Nanobody design against an Ignatzschineria transporter

The nanobody covers a threonine-rich patch of beta strands and adjoining loops on a transporter from Ignatzschineria, with charged side chains in the loops. The sequence shown may be a single domain of that protein. All structures and binding outcomes here are computational estimates, and none has been measured.

Target sequence: MQKVSARNQLVGKVSAIFEGSVNNEVIVTLDNGDELVTVITKQSCSTLDIAIGTKVMAIIKAPWVVLASPDCQWQFSARNQFEGTITSVMEGAVNSTIHFTTSKGLTLCAVVTNESVEGMGLEKGKDILGLVKASSIILATEKH

Starting nanobody: EVQLVESGGGLVQAGGSLRLSCVASGIDLSDDDLAWYRQPPGNERDWVATIIGDDTILADSVKGRFTVSRDNAKNTLYLQMNSLEPEDTATYYCWDQDSGIWGQGTLVTVSS

Computed backbone of the complex, before any changes:
């Protein structure tokens, strides 16, 4: 039985923490070796007992993964920019579900409109850039 | 107990073929995103191939030589390795991304 509704549930360990005044930047090395930058309030870090080495699950909703063409003329402020290749495109009535795989084997799921699929030529085998804001990532730790 | 167990590794001459299996127990692989990785002696673990449903993608270094597949009825992930090169020598691991579980590995040695 599924316990979390988000399509990206990425397991890893905290590899660095950079303390800010209100928020901490928490770097997660995912189990496959890819890195993820997150921004979590200091209170949440304390409540979850987040420290270097802590096992975490990073939760990212598929619609919050923005897809861009790698040759796009724009630079992006999103701290997470995953270069990958589209592995599958599953067309729905209005939206399509896109899976892409990074060079280190991480699979990420994005949900985009069917109009975007057509307009960007999204298809299996196409190189793509996945953008995820650090502040949009939820971190979870195991209960005791 | 939940585990993934790889098998099919061994010693093979360059140009040869091997088929690796990864059998799961205690967990159902049917809807999971699955991958093969390899760790050459003294090096880091490298990604080899991923399968999502029936869709597959391979690392550039093995494209055209390796094929990944699954048999959901047998709860098994496969890696068919053809035209093996000495550089393919490594311990091969299967990975279930959804559960975060790794197998124990199976050693493949390719001799010249």
């Amino acid at each position: 039985m599924q316990k979390v509704s988000a399509r990206n549930q990425l397991v890893g360990k905290v590899s660095a923490i950079f303390e800010g005044s209100v928020n901490n930047e928490v770097i997660v090395t995912l189990d496959n070796g890819d890195e993820l930058v997150t921004v979590i309030t200091k209170q949440s870090c304390s409540t979850l007992d987040i420290a270097i080495g802590t096992k975490v699950m990073a939760i990212i909703k598929a619609p919050w993964v923005v897809l861009a063409s790698p040759d796009c003329q724009w630079q992006f402020s999103a701290r997470n920019q995953f270069e990958g290749t589209i592995t599958s495109v599953m067309e729905g009535a209005v939206n399509s579900t896109i899976h892409f795989t990074t060079s280190k084997g991480l699979t990420l799921c994005a949900v985009v409109t069917n109009e975007s699929v057509e307009g960007m030529g999204l298809e299996k085998g196409k190189d793509i850039l996945g953008l995820v804001k650090a502040s949009s990532i939820i971190l979870a730790t195991e209960k005791h | 107990e939940v585990q993934l167990v790889e098998s099919g590794g061994g010693l093979v001459q360059a140009g040869g073929s091997l088929r690796l299996s990864c059998v799961a127990s205690g967990i159902d692989l049917s809807d999971d995103d699955l991958a093969w990785y390899r760790q050459p002696p003294g090096n880091e673990r490298d990604w080899v191939a991923t399968i999502i449903g029936d869709d597959t993608i391979l690392a550039d270094s093995v494209k055209g030589r390796f094929t990944v597949s699954r048999d959901n009825a047998k709860n098994t992930l496969y890696l068919q390795m053809n035209s093996l090169e000495p550089e393919d020598t490594a311990t091969y691991y299967c990975w279930d991304q959804d559960s975060g579980i790794w197998g124990q590995g199976t050693l493949v040695t390719v001799s010249s």

Numbering runs sequentially along each chain and follows no antibody scheme. In the starting model, the binder's CDR2 lies across the strands: Ile52 rests on target Thr87, His99 and Thr107, Ile57 rests on Thr85, Thr87 and Thr101, and Asp55 pairs with Lys124. Binder framework residues Tyr37 and Trp47 meet the loop around target Lys104. In CDR3, Trp95 lies against target Asp31 and Asn32, while Gln97 hydrogen-bonds to the backbone of target Thr107. Each variant is made from, and compared with, the best design so far, called the parent sequence.

With D55T, the modelled interface deteriorates sharply. Binder Asp55 sits against target Thr87 and Ser88 and forms a salt bridge with Lys124. Neutral threonine cannot supply that charge pairing, which may explain the loss, although the variant has no reliable pose to inspect.

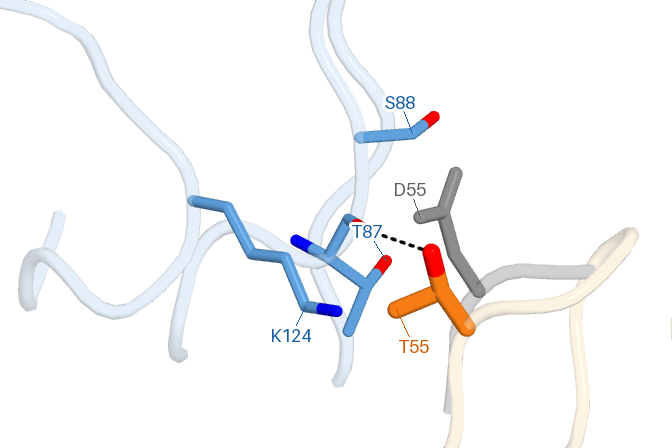
D55T beside target Thr87, Ser88 and Lys124, with the old side chain gray, the new one orange and target residues blue. Dashes in these pictures mark polar contacts in a single prediction; the text counts only contacts that most of the models share.

T50S/W95S is predicted to bind far more weakly. Binder Thr50 only grazes target Thr101, Gly105 and Thr107, whereas Trp95 lays a broad ring against target Asp31 and Asn32. Losing that ring is a plausible cause, but the variant cannot be placed with confidence and the two substitutions are not separated.

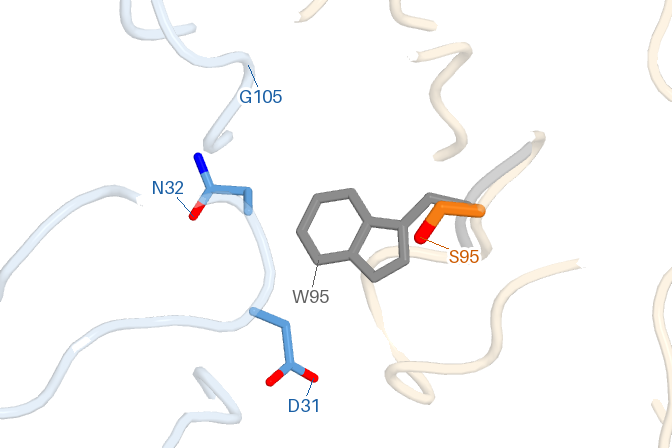
W95S, with the variant laid onto the earlier design's pose, near target Asp31, Asn32 and Gly105.

With G100S, the modelled interface improves. Glycine at this CDR3 position hardly reaches target Asp31, while serine hydrogen-bonds to it and also nestles against target Val11. A small hydroxyl group seems well suited to a spot beside a carboxylate. The substitution joins the parent sequence.

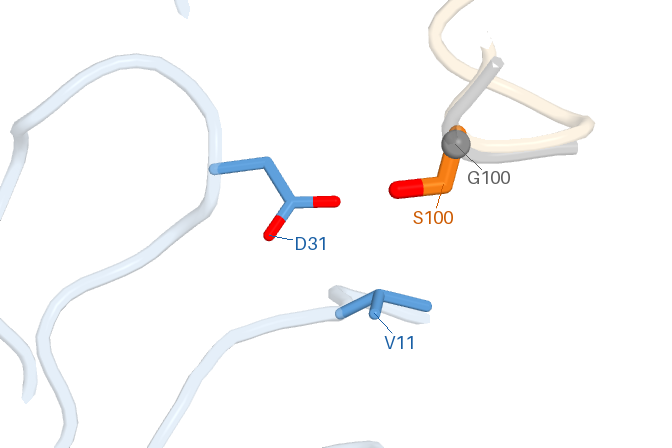
G100S beside target Val11 and Asp31.

T56K/S100A makes the modelled interface much worse. Binder Ala100 still touches target Val11 but has no hydroxyl for Asp31. In CDR2, the backbone hydrogen bond from Thr56 to target Lys124 also disappears, and the new lysine merely brushes that like-charged residue. Either change could contribute.

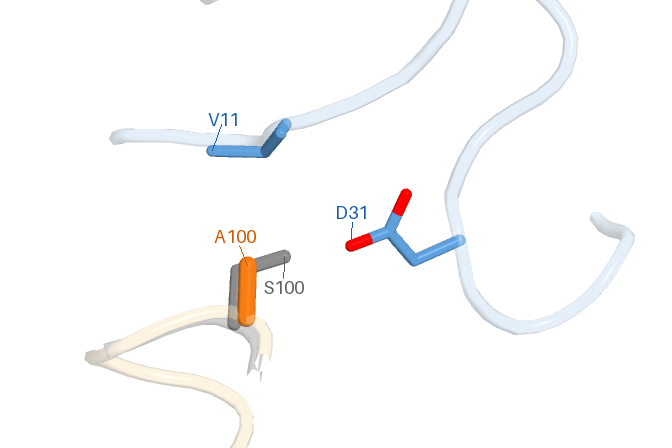
S100A beside target Val11 and Asp31.

L58E/D98N is predicted to bind more tightly. Neither binder position, 58 in CDR2 or 98 in CDR3, holds a persistent contact with the target before or after, so the contacts do not explain the gain. Both substitutions are carried forward.

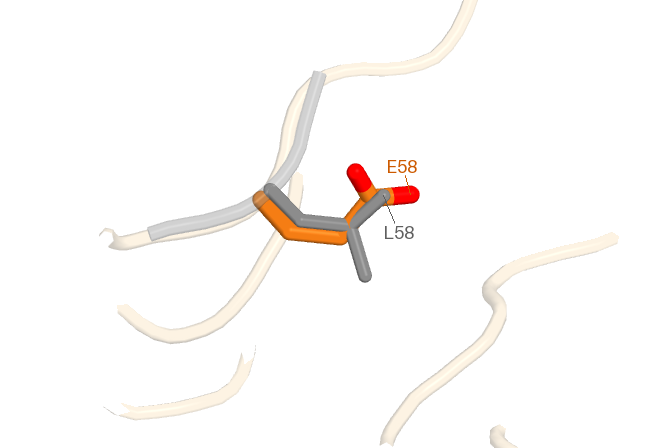
L58E, with no target residue close enough to be drawn.

For I57S/W95L, predicted binding is far weaker. Binder Ile57 spans target Thr85, Thr87 and Thr101, but serine reaches only Thr87. Leucine at 95 gives up the tryptophan's contacts with target Asp31 and Asn32, and binder Tyr37 stops packing against Lys104. Reduced coverage in both loops probably outweighs a regained backbone hydrogen bond from binder Thr56 to target Lys124.

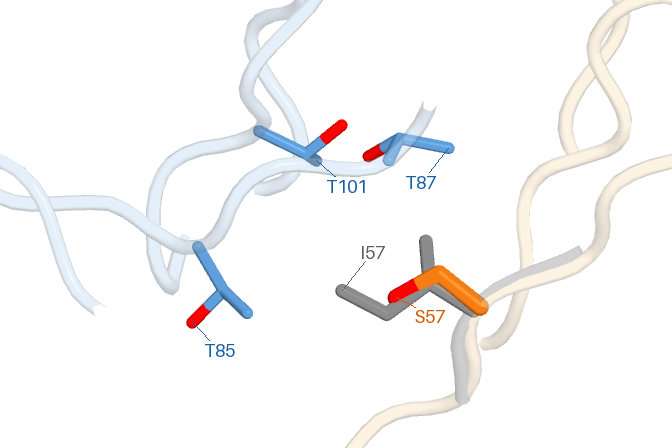
I57S beside target Thr85, Thr87 and Thr101.

D32H/D33I, in CDR1, improves the modelled interface. Binder Asp33 only skims target His99 and Thr107, whereas isoleucine settles onto Thr107, a contact that binder Ile52 relinquishes. A nonpolar branch may suit the threonine's methyl group better than a carboxylate does. Binder position 32 has no lasting contact in either form, though it may share the credit. Both substitutions enter the parent sequence.

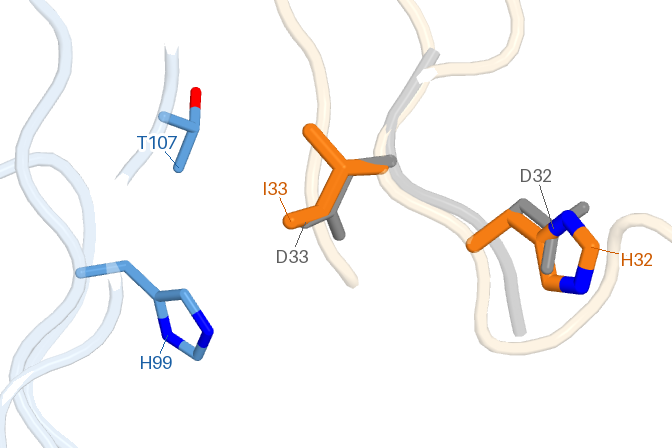
D33I and D32H, shown with target His99 and Thr107.

I33R/D55K is predicted to bind more weakly. Binder Arg33 stays against target Thr107 and adds hydrogen bonds to Asn8 and the backbones of Arg7 and Thr107. Binder Lys55, however, keeps only the contact with target Ser88 and loses the salt bridge to Lys124. The charge reversal may cost more than the new bonds return.

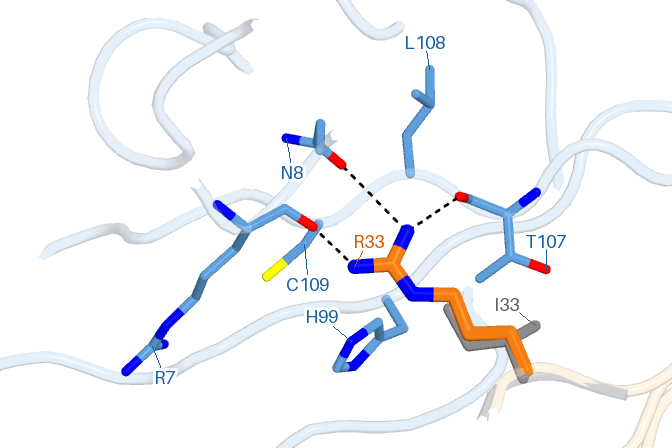
I33R among target Arg7, Asn8, His99, Thr107, Leu108 and Cys109.

Under T50M/T56L, the modelled interface deteriorates greatly. Binder Met50 presses on target Thr101 and Gly105, which threonine only grazed, while Leu56 scarcely reaches Lys124. Binder Ile52 recovers target Thr107, but Trp47 loses its contact with Thr101 and Ile57 its contact with Thr85. The longer side chain at 50 may be making contacts at its neighbours' expense.

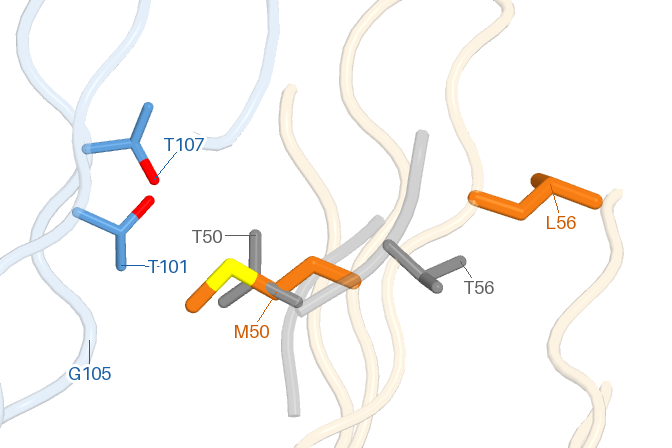
T50M and T56L, shown with target Thr101, Gly105 and Thr107.

I52Q/S100R gives much weaker predicted binding. Binder Gln52 gains a hydrogen bond to target His99 but no longer covers Thr87. Binder Arg100 remains against target Val11 yet makes neither a hydrogen bond nor a salt bridge with Asp31. An opposite charge apparently helps little without the geometry to pair, though either substitution could drive the loss.

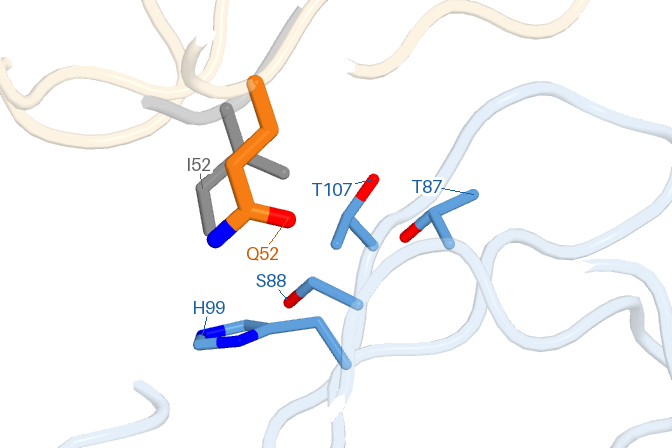
I52Q near target Thr87, Ser88, His99 and Thr107.

With I33V/T50K, the nanobody is expected to bind far more weakly. Valine preserves the contact with target Thr107, and binder Lys50 adds hydrogen bonds to Thr107 and the Gly105 backbone. Binder Asp55 meanwhile loses its packing against target Lys124. The contacts alone do not explain so large a drop, but confining a long, charged side chain at position 50 may be costly.

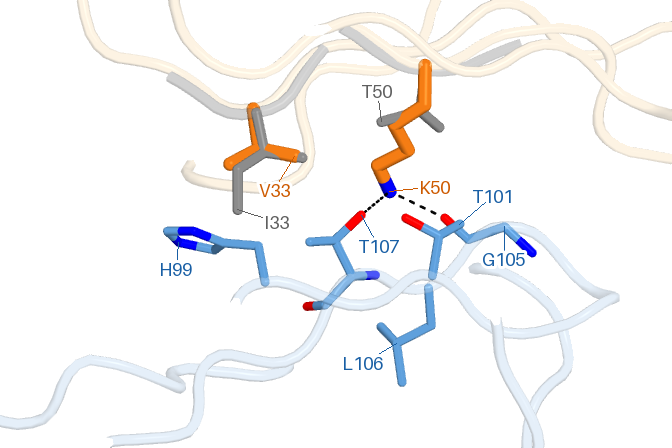
T50K and I33V near target His99, Thr101, Gly105, Leu106 and Thr107.

T56G/S100T leaves the modelled interface about level. Binder Gly56 makes a backbone hydrogen bond to target Lys124. Binder Thr100 touches target Val11 and Asp31 without serine's hydrogen bond, but binder Trp95 and Trp102 now bond to Asp31 instead. These gains may offset the loss of contacts between binder Tyr37 and target Asn32 and between binder Ile57 and target Thr101. The parent sequence stays as it is.

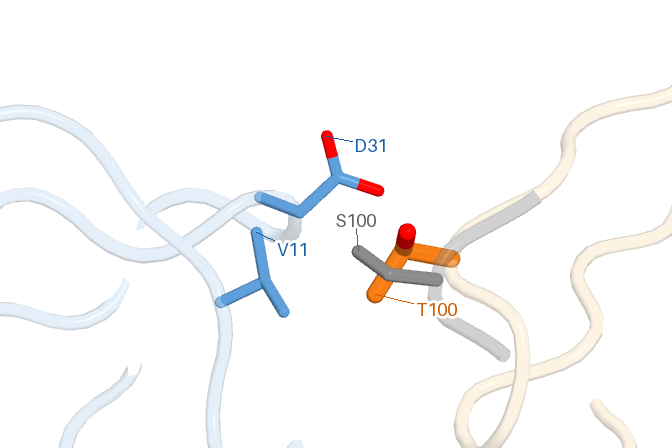
S100T beside target Val11 and Asp31.

T50L/I57Y brings a large deterioration in the modelled interface. Binder Tyr57 hydrogen-bonds to target Thr85 and keeps Thr87 but leaves Thr101, which binder Leu50 now touches. Binder Tyr37, Trp47 and Ile52 lose packing with target Asn32, Thr101 and Thr87, respectively. This suggests that the added bulk disturbs how the nanobody sits on the strands.

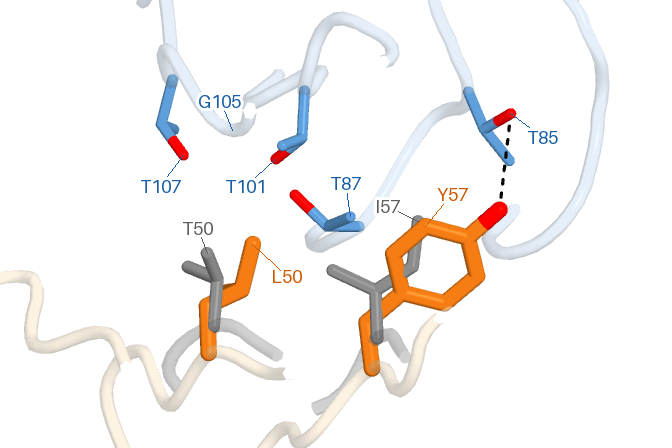
I57Y and T50L near target Thr85, Thr87, Thr101, Gly105 and Thr107.

I52N/Q97H is predicted to bind much more weakly. Histidine retains both of glutamine's interactions with target Thr107, whereas binder Asn52 loses the isoleucine's packing and only brushes target Ser88 and His99. Binder Tyr37 also loses contacts with target Lys104 and Gly105, as does Asp55 with Ser88. Position 52 looks the likelier cause, although it is not changed alone.

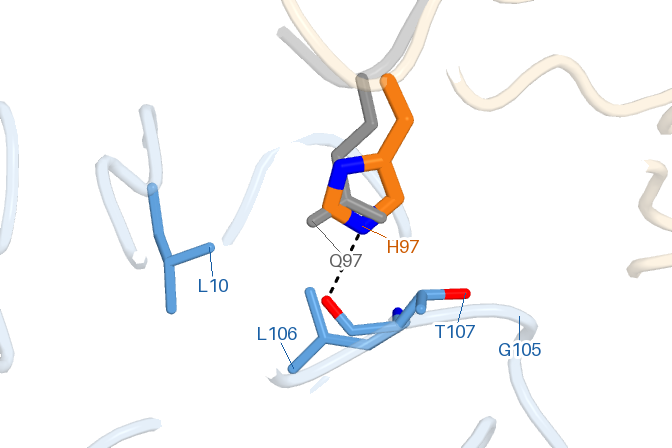
Q97H near target Leu10, Gly105, Leu106 and Thr107.

With D55S/S100E, the modelled interface deteriorates. Binder Ser55 keeps target Thr87 but loses Ser88 and the salt bridge to Lys124. Binder Glu100 still touches target Val11, but places a negative charge beside Asp31 where there was a hydrogen bond. Both changes appear electrostatically unfavorable.

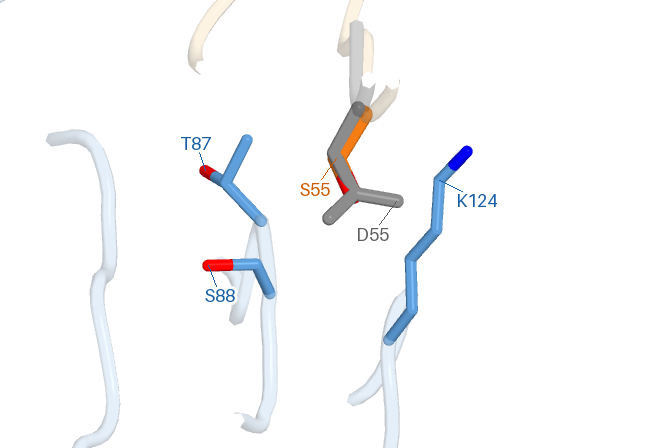
D55S beside target Thr87, Ser88 and Lys124.

The best design overall carries D32H/D33I/L58E/D98N/G100S. It is predicted to bind far more tightly than the starting nanobody, and its interface is modelled with confidence.

Final nanobody: EVQLVESGGGLVQAGGSLRLSCVASGIDLSDHILAWYRQPPGNERDWVATIIGDDTIEADSVKGRFTVSRDNAKNTLYLQMNSLEPEDTATYYCWDQNSSIWGQGTLVTVSS

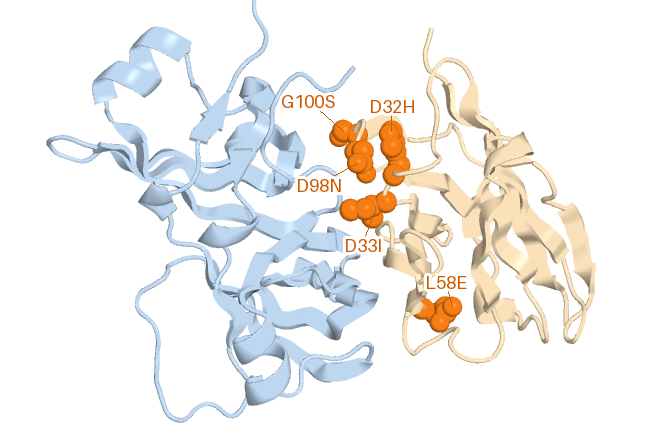
The whole final complex, with the target pale blue, the binder pale orange and the side chains that differ from the start as orange spheres.

The predictions favor a binder that covers the target's threonines with branched nonpolar side chains and meets its charged loops with short polar ones. Isoleucines at binder positions 33, 52 and 57 provide the cover, Asp55 pairs with target Lys124, and a small hydroxyl residue at 100 suits target Val11 and Asp31. Binder Tyr37, Trp47 and Trp95 supply aromatic surface against the loops, and Gln97 bonds to the backbone of target Thr107. Only positions 55 and 100 are tested singly, so the other preferences are less certain, and binder His32, Glu58 and Asn98 are retained without a contact to explain them.

The predictions disfavor variants that remove the acid at binder position 55, put polar residues at 52, replace Ile57 with serine or tyrosine, shrink Trp95, enlarge Thr50 or place long charged side chains at 100. On this surface, extra hydrogen bonds do not appear to repay the loss of existing packing or of the salt bridge.